# Reading a minibinder's interface with quinone oxidoreductase

The binder covers a mixed surface on a bacterial quinone oxidoreductase: glycine-rich loops, scattered charged side chains, and hydrophobic patches on helices and loops.

Target sequence: MSRFGDPSVLEQVELPTPEPGEGELRVAVTAAGVGWLDTLIRRGDGPEVFAVEPPYVPGGAVAGTVDAVGAGVDETWLGKVVVSSAVGGYGGGYADTVIALPDETFPVPAGLDPQHALALLNDGSTALALLEKTPVAAGERVLVSPGVGGLGSLLVQLARAAGATVIAAVRGGEKAAIARKLGAEPVDYSTADWTGEVLARTGGHRLDVVFDGVGGELGAASLALLKNGGRFSGYGMSSGAETVIGDADHARLSVVDMAQLVGFWPDNPRRVREVLRQAAEGTLTPVIGATYPLSEAATAHADIEARRYTGKTLLVP

Starting minibinder, 64 residues forming two helices: MKEELIKKGKELLEKLFEEMRKWAKEMKDDDDYDTFLGENPLPLFRGVLVKFMKYVKRIEKEEK

A model of the two together, with the target as the first chain:
Amino acid sequence: MSRFGDPSVLEQVELPTPEPGEGELRVAVTAAGVGWLDTLIRRGDGPEVFAVEPPYVPGGAVAGTVDAVGAGVDETWLGKVVVSSAVGGYGGGYADTVIALPDETFPVPAGLDPQHALALLNDGSTALALLEKTPVAAGERVLVSPGVGGLGSLLVQLARAAGATVIAAVRGGEKAAIARKLGAEPVDYSTADWTGEVLARTGGHRLDVVFDGVGGELGAASLALLKNGGRFSGYGMSSGAETVIGDADHARLSVVDMAQLVGFWPDNPRRVREVLRQAAEGTLTPVIGATYPLSEAATAHADIEARRYTGKTLLVP
Amino acid sequence: MKEELIKKGKELLEKLFEEMRKWAKEMKDDDDYDTFLGENPLPLFRGVLVKFMKYVKRIEKEEK
Repeated sequence: MSRFGDPSVLEQVELPTPEPGEGELRVAVTAAGVGWLDTLIRRGDGPEVFAVEPPYVPGGAVAGTVDAVGAGVDETWLGKVVVSSAVGGYGGGYADTVIALPDETFPVPAGLDPQHALALLNDGSTALALLEKTPVAAGERVLVSPGVGGLGSLLVQLARAAGATVIAAVRGGEKAAIARKLGAEPVDYSTADWTGEVLARTGGHRLDVVFDGVGGELGAASLALLKNGGRFSGYGMSSGAETVIGDADHARLSVVDMAQLVGFWPDNPRRVREVLRQAAEGTLTPVIGATYPLSEAATAHADIEARRYTGKTLLVP
Repeated sequence: MKEELIKKGKELLEKLFEEMRKWAKEMKDDDDYDTFLGENPLPLFRGVLVKFMKYVKRIEKEEK
């Protein structure tokens, strides 16, 4: 990508095949992840922590097969099907071949689709971390908001596996249908009385746990759904604002805010391996929304920016 | 050193939150929350941790 701009700046080019340096792997890519972050970085509006300058190759996480190892890397990596966050930071994933680090690369268990493994790399490990930080018990009533995104759909499945009654806050009938397939009760948060609908589904019982990726007014309304002694886990702010937690909320609830996410990273490799194991066993299944040829990365970005997707978007070389 | 590290950590997190608020304002008129910041923010927070650890290493080097 030679400049910041609209999706048309994503141009396919031929580059020399990279050779892995000391401590590096080379992965022959079979799928690359695409997300909203990629569109921000492409526009020049990306986060400071992932600052790039054109020219660069977009992307981060990939699935593929290790086809070379550099000096000091165990040769048993060769031929493994893996998922990887690529070289630390951002860039390189939108390619036929990427350089990766062993510490950020995970073998895909036999029988697991590499595309599913790719969809779980970040979202599966984060969903598991949220459940570890805010455990859910059998018989508890749990709200997941929003309920069927790449992360929310995994939270729903993990909470259901723990024996909870799960309500998924969603918008629209398509997402409601997905929530039902995952074993959750959907509630459409775009309706004026969505909190009343939550309580109707629980027979008037307030909730034990809320997982809030939305913040703002929706997050504040979800606080009111919790019983005294209930637990609130704030992990996102897709509404544009964090959920405001006041003294009265702290007095009656257990609250964990978005700062929790910093603490997840050190033990993340364990969680990646665990969610890949669960997926290989068929007990956790990511939602894959759309797959594009790598040559159509600009179309994938346009569809993401137009909100024309549900679940994970992938590029296939 | 402890107080300086805590201050630096808070500064890095607040910067990330400011950026997230900026991006979310572009999406203010769209309430399909699964598609943008309903994506997993963990990679952004990993970036904060990496930047913080570089700062820690620099301070340790300067104090020796």

All structures and binding changes described here are computed predictions, not experimental observations. Each variant changes binder residues in the incumbent, the best design so far.

## 1. Glu19Met + Trp23Phe + Arg46Phe

Glu19 and Trp23 touch target Pro47 and hydrogen-bond to the neighboring backbone, while Arg46 pairs with target Glu104. The modelled interaction gets weaker. No reliable pose emerges, so it is only an inference that these polar contacts are missed.

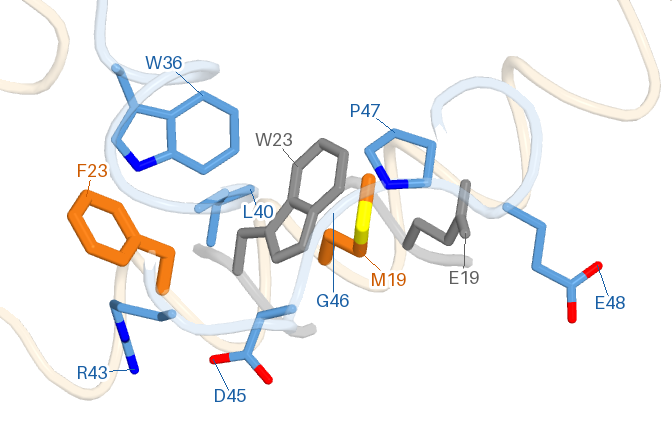
Glu19Met and Trp23Phe near target Pro47 and Glu48, with old side chains gray, new ones orange and target residues blue. Each close-up shows one of several predicted models, with close polar atoms joined by dashes; only those that persist from model to model count as bonds in the text.

## 2. Phe17Arg + Lys57Glu

Phe17 rests against target Met258, and Lys57 has no stable contact. The modelled interaction strengthens, and both changes carry forward. Arg17 forms salt bridges with target Glu242 and Asp257, while Glu57 stays off the interface. Matching that acidic patch is the likelier explanation, although neither change is tested alone.

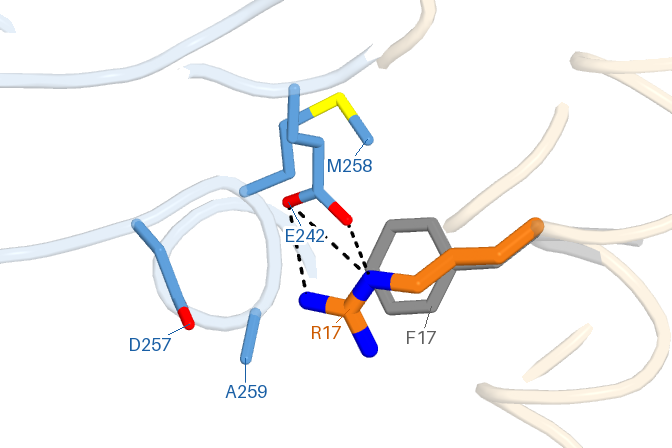
Phe17Arg beside target Glu242, Asp257 and Met258.

## 3. Tyr33Lys + Arg46Met

Tyr33 sits among target Pro146, Tyr189, Val214 and Leu218; Arg46 contacts target Glu104 and Trp265. The modelled interaction becomes much weaker. In a shifted pose, Lys33 keeps the backbone hydrogen bonds but loses target Pro146, and Met46 meets target Leu261 and Phe264. Giving up both an aromatic ring and a salt bridge may be the cost.

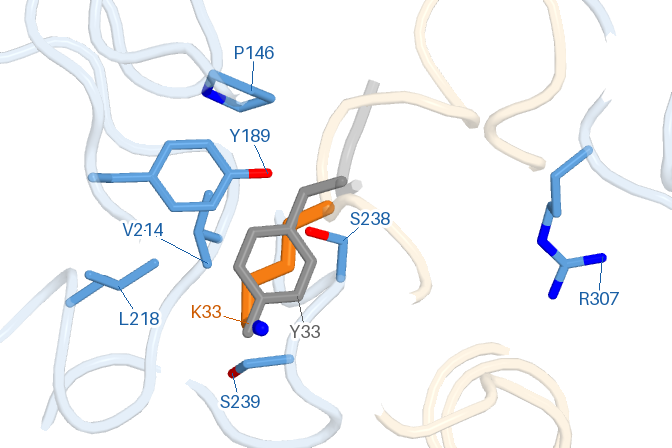
Tyr33Lys among target Pro146, Tyr189 and Val214.

## 4. Asp31Asn + Leu44His

Asp31 pairs with target Arg171, and Leu44 lies against target Pro47 and Phe50. The result is a far weaker modelled interaction, with no dependable pose. Plausible causes are the missing charge and a polar ring facing a hydrophobic patch.

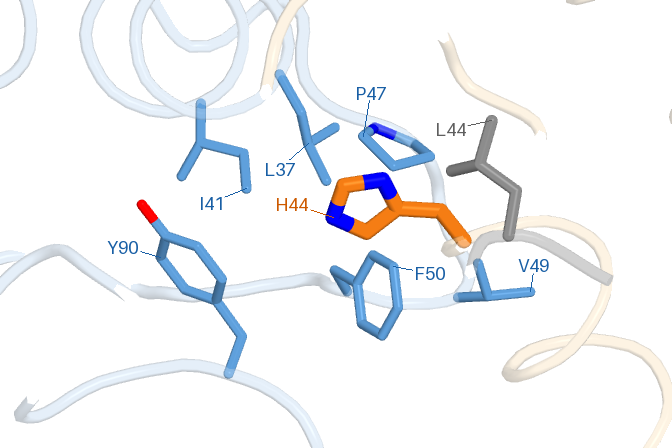
Leu44His in an overlay with target Pro47 and Phe50.

## 5. Tyr33Phe + Leu49Gln + Glu60Leu

Tyr33 occupies the site around target Tyr189, Leu49 touches target Val262 and Trp265, and Glu60 has no steady partner. The modelled interaction gets stronger, making this the incumbent.

The binder settles differently: Phe33 moves to target Met237 and Ser238, Gln49 only grazes the surface, and Leu60 stays clear. Removing the hydroxyl may favor the ring's new setting, but the credit belongs to the whole set.

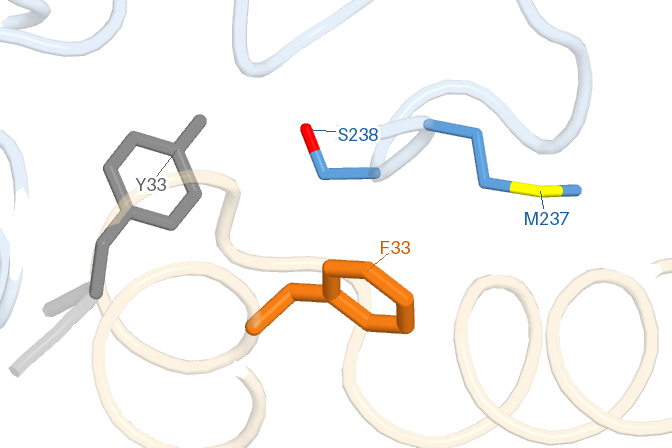
Tyr33Phe in an overlay with target Met237 and Ser238.

## 6. Leu37Phe + Phe45Leu + Arg46His

Binder Leu37 contacts target Leu151, Tyr235 and Leu261; Phe45 covers target Met258, Leu261 and Val262; Arg46 pairs with target Glu104. The modelled interaction weakens sharply. The pose moves, Phe37 ends up by target Trp36, Leu45 loses target Met258, and His46 makes no salt bridge. Shape probably matters here as well as hydrophobicity.

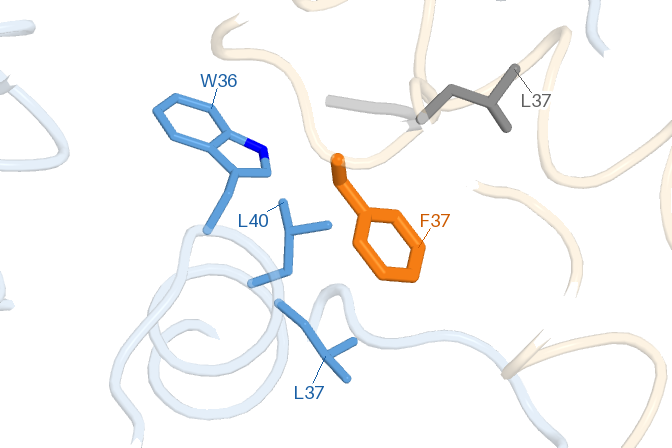
Leu37Phe in an overlay with target Trp36, Leu37 and Leu40.

## 7. Glu26Asp + Asn40Asp + Leu44Tyr

Glu26 pairs with target Arg43, Asn40 touches target Leu37, and Leu44 touches target Pro47. The modelled interaction is much weaker, and the binder cannot be placed with confidence. Shorter reach, a charge beside leucine and a bulkier ring could each contribute.

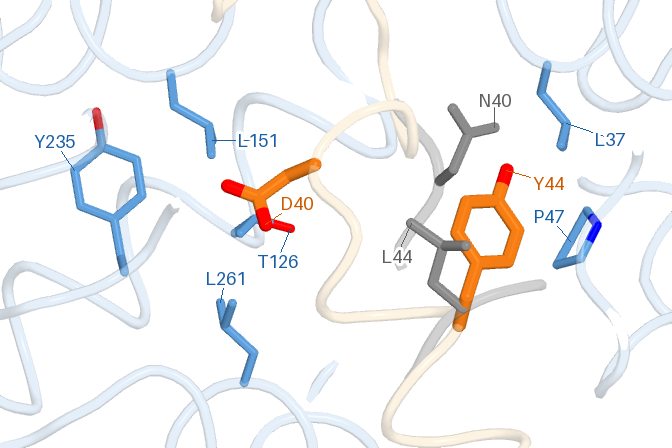
Leu44Tyr and Asn40Asp in an overlay with target Leu37 and Pro47.

## 8. Leu13Val + Arg17Ala

Leu13 brushes target Ala259 and Val262, while Arg17 lies on target Met237 and pairs with target Glu242. A large weakening of the modelled interaction follows, leaving the pose uncertain. Losing arginine's reach and charge is the natural suspect, consistent with variant 2.

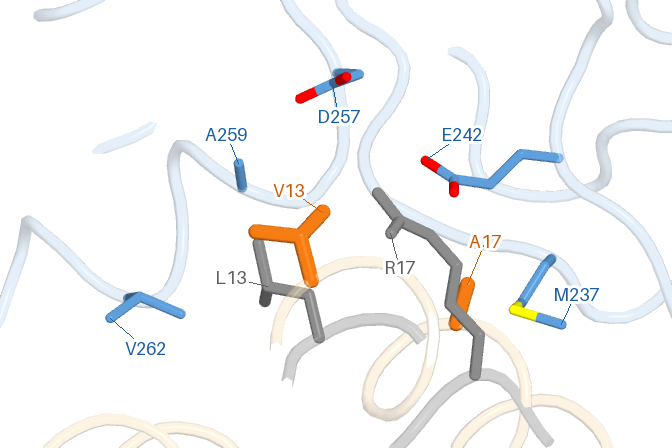
Arg17Ala and Leu13Val in an overlay with target Met237, Glu242 and Ala259.

## 9. Arg21Lys + Pro41Ala

Arg21 hydrogen-bonds to the backbone of target Gly240, and Pro41 touches target Asn122. This pair strengthens the modelled interaction and joins the incumbent.

Lys21 still touches target Gly240 without the hydrogen bond, Ala41 meets target Leu261, and binder Leu42 and Leu44 gain target Phe264 and Phe50, respectively. Proline lacks the backbone NH that helices use, so replacing it may let the second helix seat better.

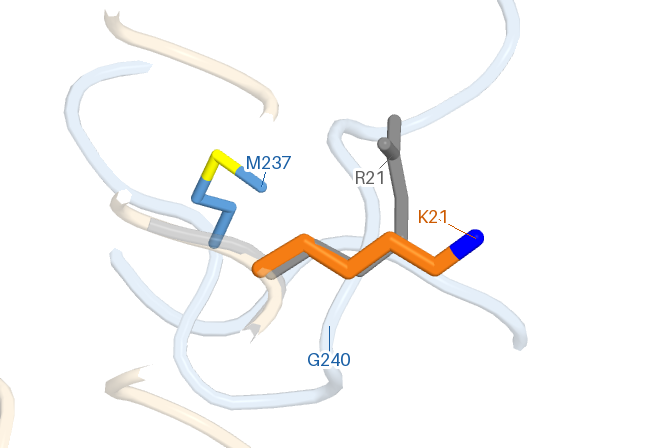
Arg21Lys beside target Met237 and Gly240.

## 10. Glu19Gln + Arg46Lys

Glu19 touches target Pro47 and hydrogen-bonds to the backbone of target Glu48; Arg46 now just leans on target Trp265. The modelled interaction is essentially unchanged, so the incumbent stays. Lys46 keeps the tryptophan contact, whereas Gln19 has no lasting partner, suggesting that Glu19's contacts are dispensable.

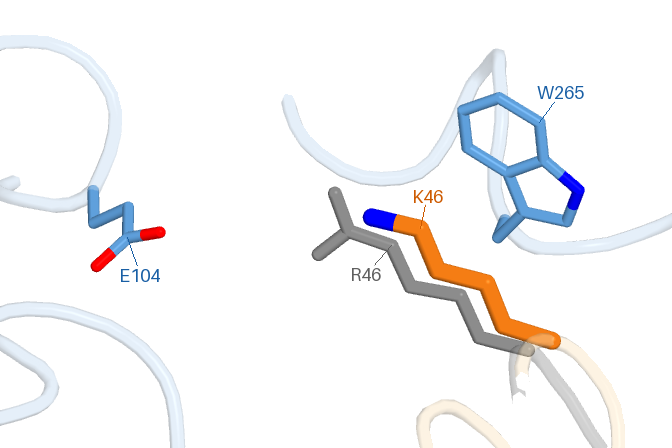
Arg46Lys near target Glu104 and Trp265.

## 11. Asp30Ser + Asp31Arg

Asp30 hydrogen-bonds to target Tyr189 and Ser238. Asp31 pairs with target Lys175 and accepts backbone hydrogen bonds from target Val148 and Gly149. The modelled interaction weakens. Ser30 keeps only the tyrosine hydrogen bond, while Arg31 loses the backbone bonds and brings positive charge near the lysine, which probably repels it.

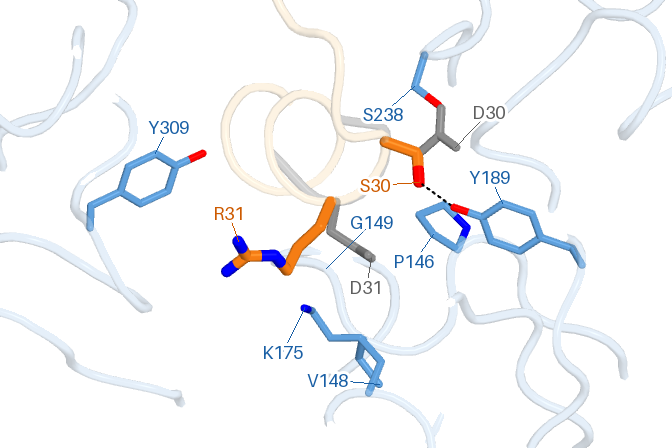
Asp31Arg and Asp30Ser near target Gly149, Lys175 and Tyr189.

## 12. Asp34Glu + Asn40Asp

Asp34 hydrogen-bonds to target Tyr235 and the backbone of target Gly150, Leu151 and Gly152; Asn40 touches target Leu37. The modelled interaction comes out far weaker. Glu34 bonds instead to the target backbone from Gly147 to Gly149, and Asp40 gains a backbone hydrogen bond. The longer acid may fit the loop poorly, though Asn40Asp, also present in variant 7, could share the blame.

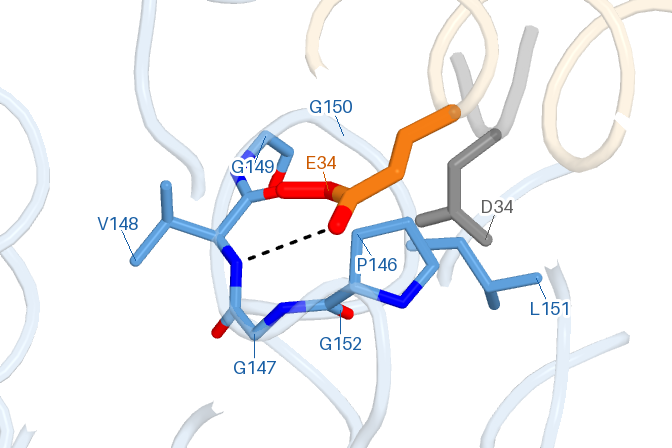
Asp34Glu along target residues Pro146 to Gly152.

## 13. Ala24Met + Leu42Val

Ala24 touches target Ser238, and Leu42 spans target Asn122, Phe264 and Trp265. Here the modelled interaction gets weaker. Met24 adds target Met237 and Gly240, but binder Met20 and Lys21 lose those respective contacts, and Val42 no longer reaches the asparagine. Crowding at one site and underfilling at the other would fit.

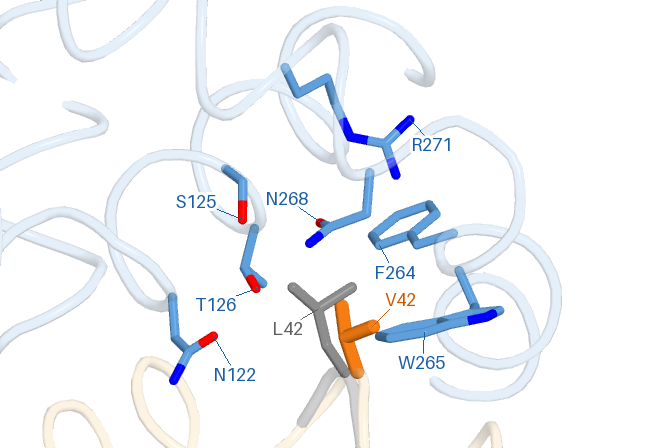
Leu42Val near target Asn122, Phe264 and Trp265.

## 14. Glu26Lys + Asp30Val

Glu26 contacts target Trp36, Arg43 and Arg307, while Asp30 bonds to target Tyr189 and Ser238. The modelled interaction weakens greatly. The binder shifts, Lys26 pairs with target Asp45, Val30 disengages, and binder Asp31 loses part of its hold on the loop. The new salt bridge apparently cannot replace the acidic network.

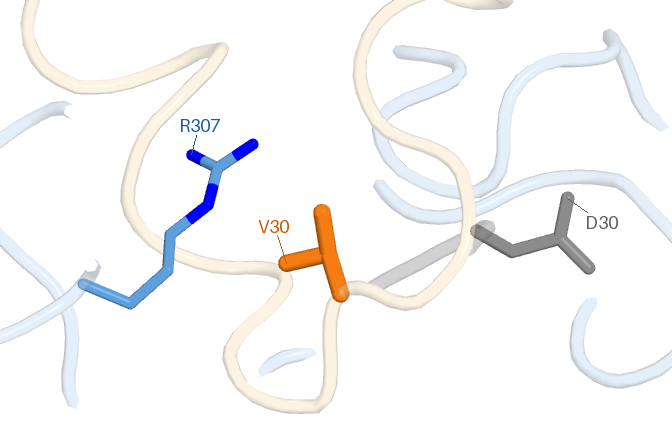
Asp30Val in an overlay with target Arg307.

## 15. Glu26Lys + Glu39Phe + Leu44Ala

Glu26 and Glu39 pair with target Arg43 and Lys312, respectively, and Leu44 covers target Pro47 and Phe50. The modelled interaction is far weaker, without a trustworthy pose. Removing both acids along with hydrophobic bulk probably strips away too much support.

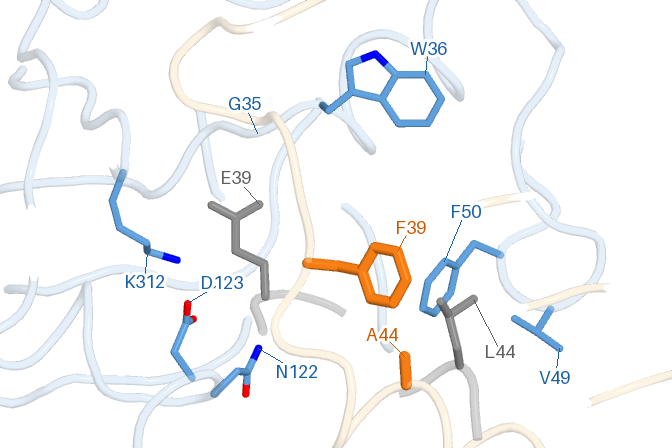
Glu39Phe and Leu44Ala in an overlay with target Phe50, Asn122 and Lys312.

## 16. Glu19Met + Leu44Ala

Both original residues touch target Pro47, with Glu19 also reaching target Glu48 and Leu44 target Phe50. The changes make the modelled interaction much weaker. Met19 loses the backbone hydrogen bond, and Ala44 keeps only the phenylalanine contact. Since variant 10 tolerates losing that bond, suspicion falls mainly on Leu44Ala, although methionine may carry its own penalty.

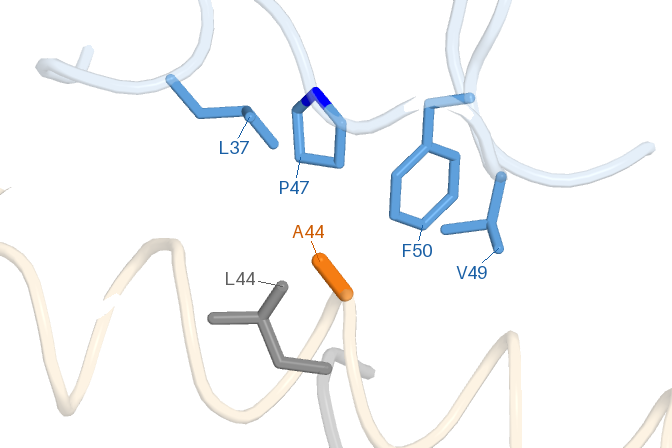
Leu44Ala beside target Pro47 and Phe50.

## 17. Lys21Arg + Asp29His

Lys21 touches target Gly240, and Asp29, in the binder's connecting loop, pairs with target Lys175. The modelled interaction gets much weaker. Arg21 moves to target Met237, and His29 merely skims target Arg307. Earlier incumbents carry Arg21, so the lost salt bridge seems the likelier cause, though the two are not separated.

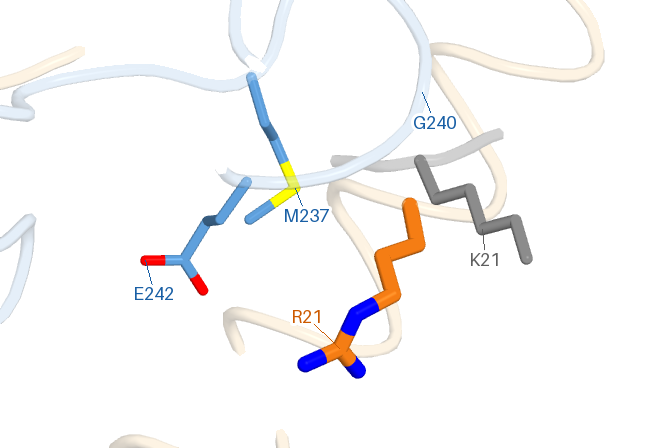
Lys21Arg near target Met237, Gly240 and Glu242.

## What this target wants from a binder

The best design is variant 9, predicted to bind far more strongly than the start, with a confidently modelled interface. It carries Phe17Arg + Arg21Lys + Tyr33Phe + Pro41Ala + Leu49Gln + Lys57Glu + Glu60Leu.

Final sequence: MKEELIKKGKELLEKLREEMKKWAKEMKDDDDFDTFLGENALPLFRGVQVKFMKYVERILKEEK

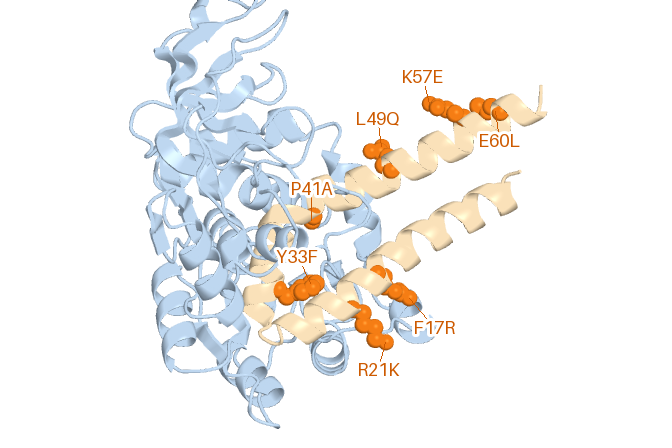
The final complex, with the target pale blue, the binder pale orange and side chains that differ from the start as orange spheres.

Because every variant combines changes, preferences at single positions remain inferences. The predictions favor short acids around the start of the binder's second helix: Asp29 and Asp31 for target Lys175, Asp30 for target Tyr189 and Ser238, and Asp31 and Asp34 for the glycine-rich backbone, whose NH groups suit carboxylates. They also favor complementary charges elsewhere, with Arg17 facing target Glu242, Glu26 facing target Arg43 and Glu39 facing target Lys312.

The favored packing puts Phe33 on target Met237, Leu37 on target Leu151, Leu42 on target Phe264 and Trp265, Leu44 on target Pro47 and Phe50, and Phe45 on target Met258. Alanine appears to suit binder positions 24 and 41, and either arginine or lysine serves at 46.

The predictions argue against neutralizing or reversing the acids that face the target's basic residues, altering their reach, adding an acid at binder position 40, or replacing Leu44 with something small or a polar ring.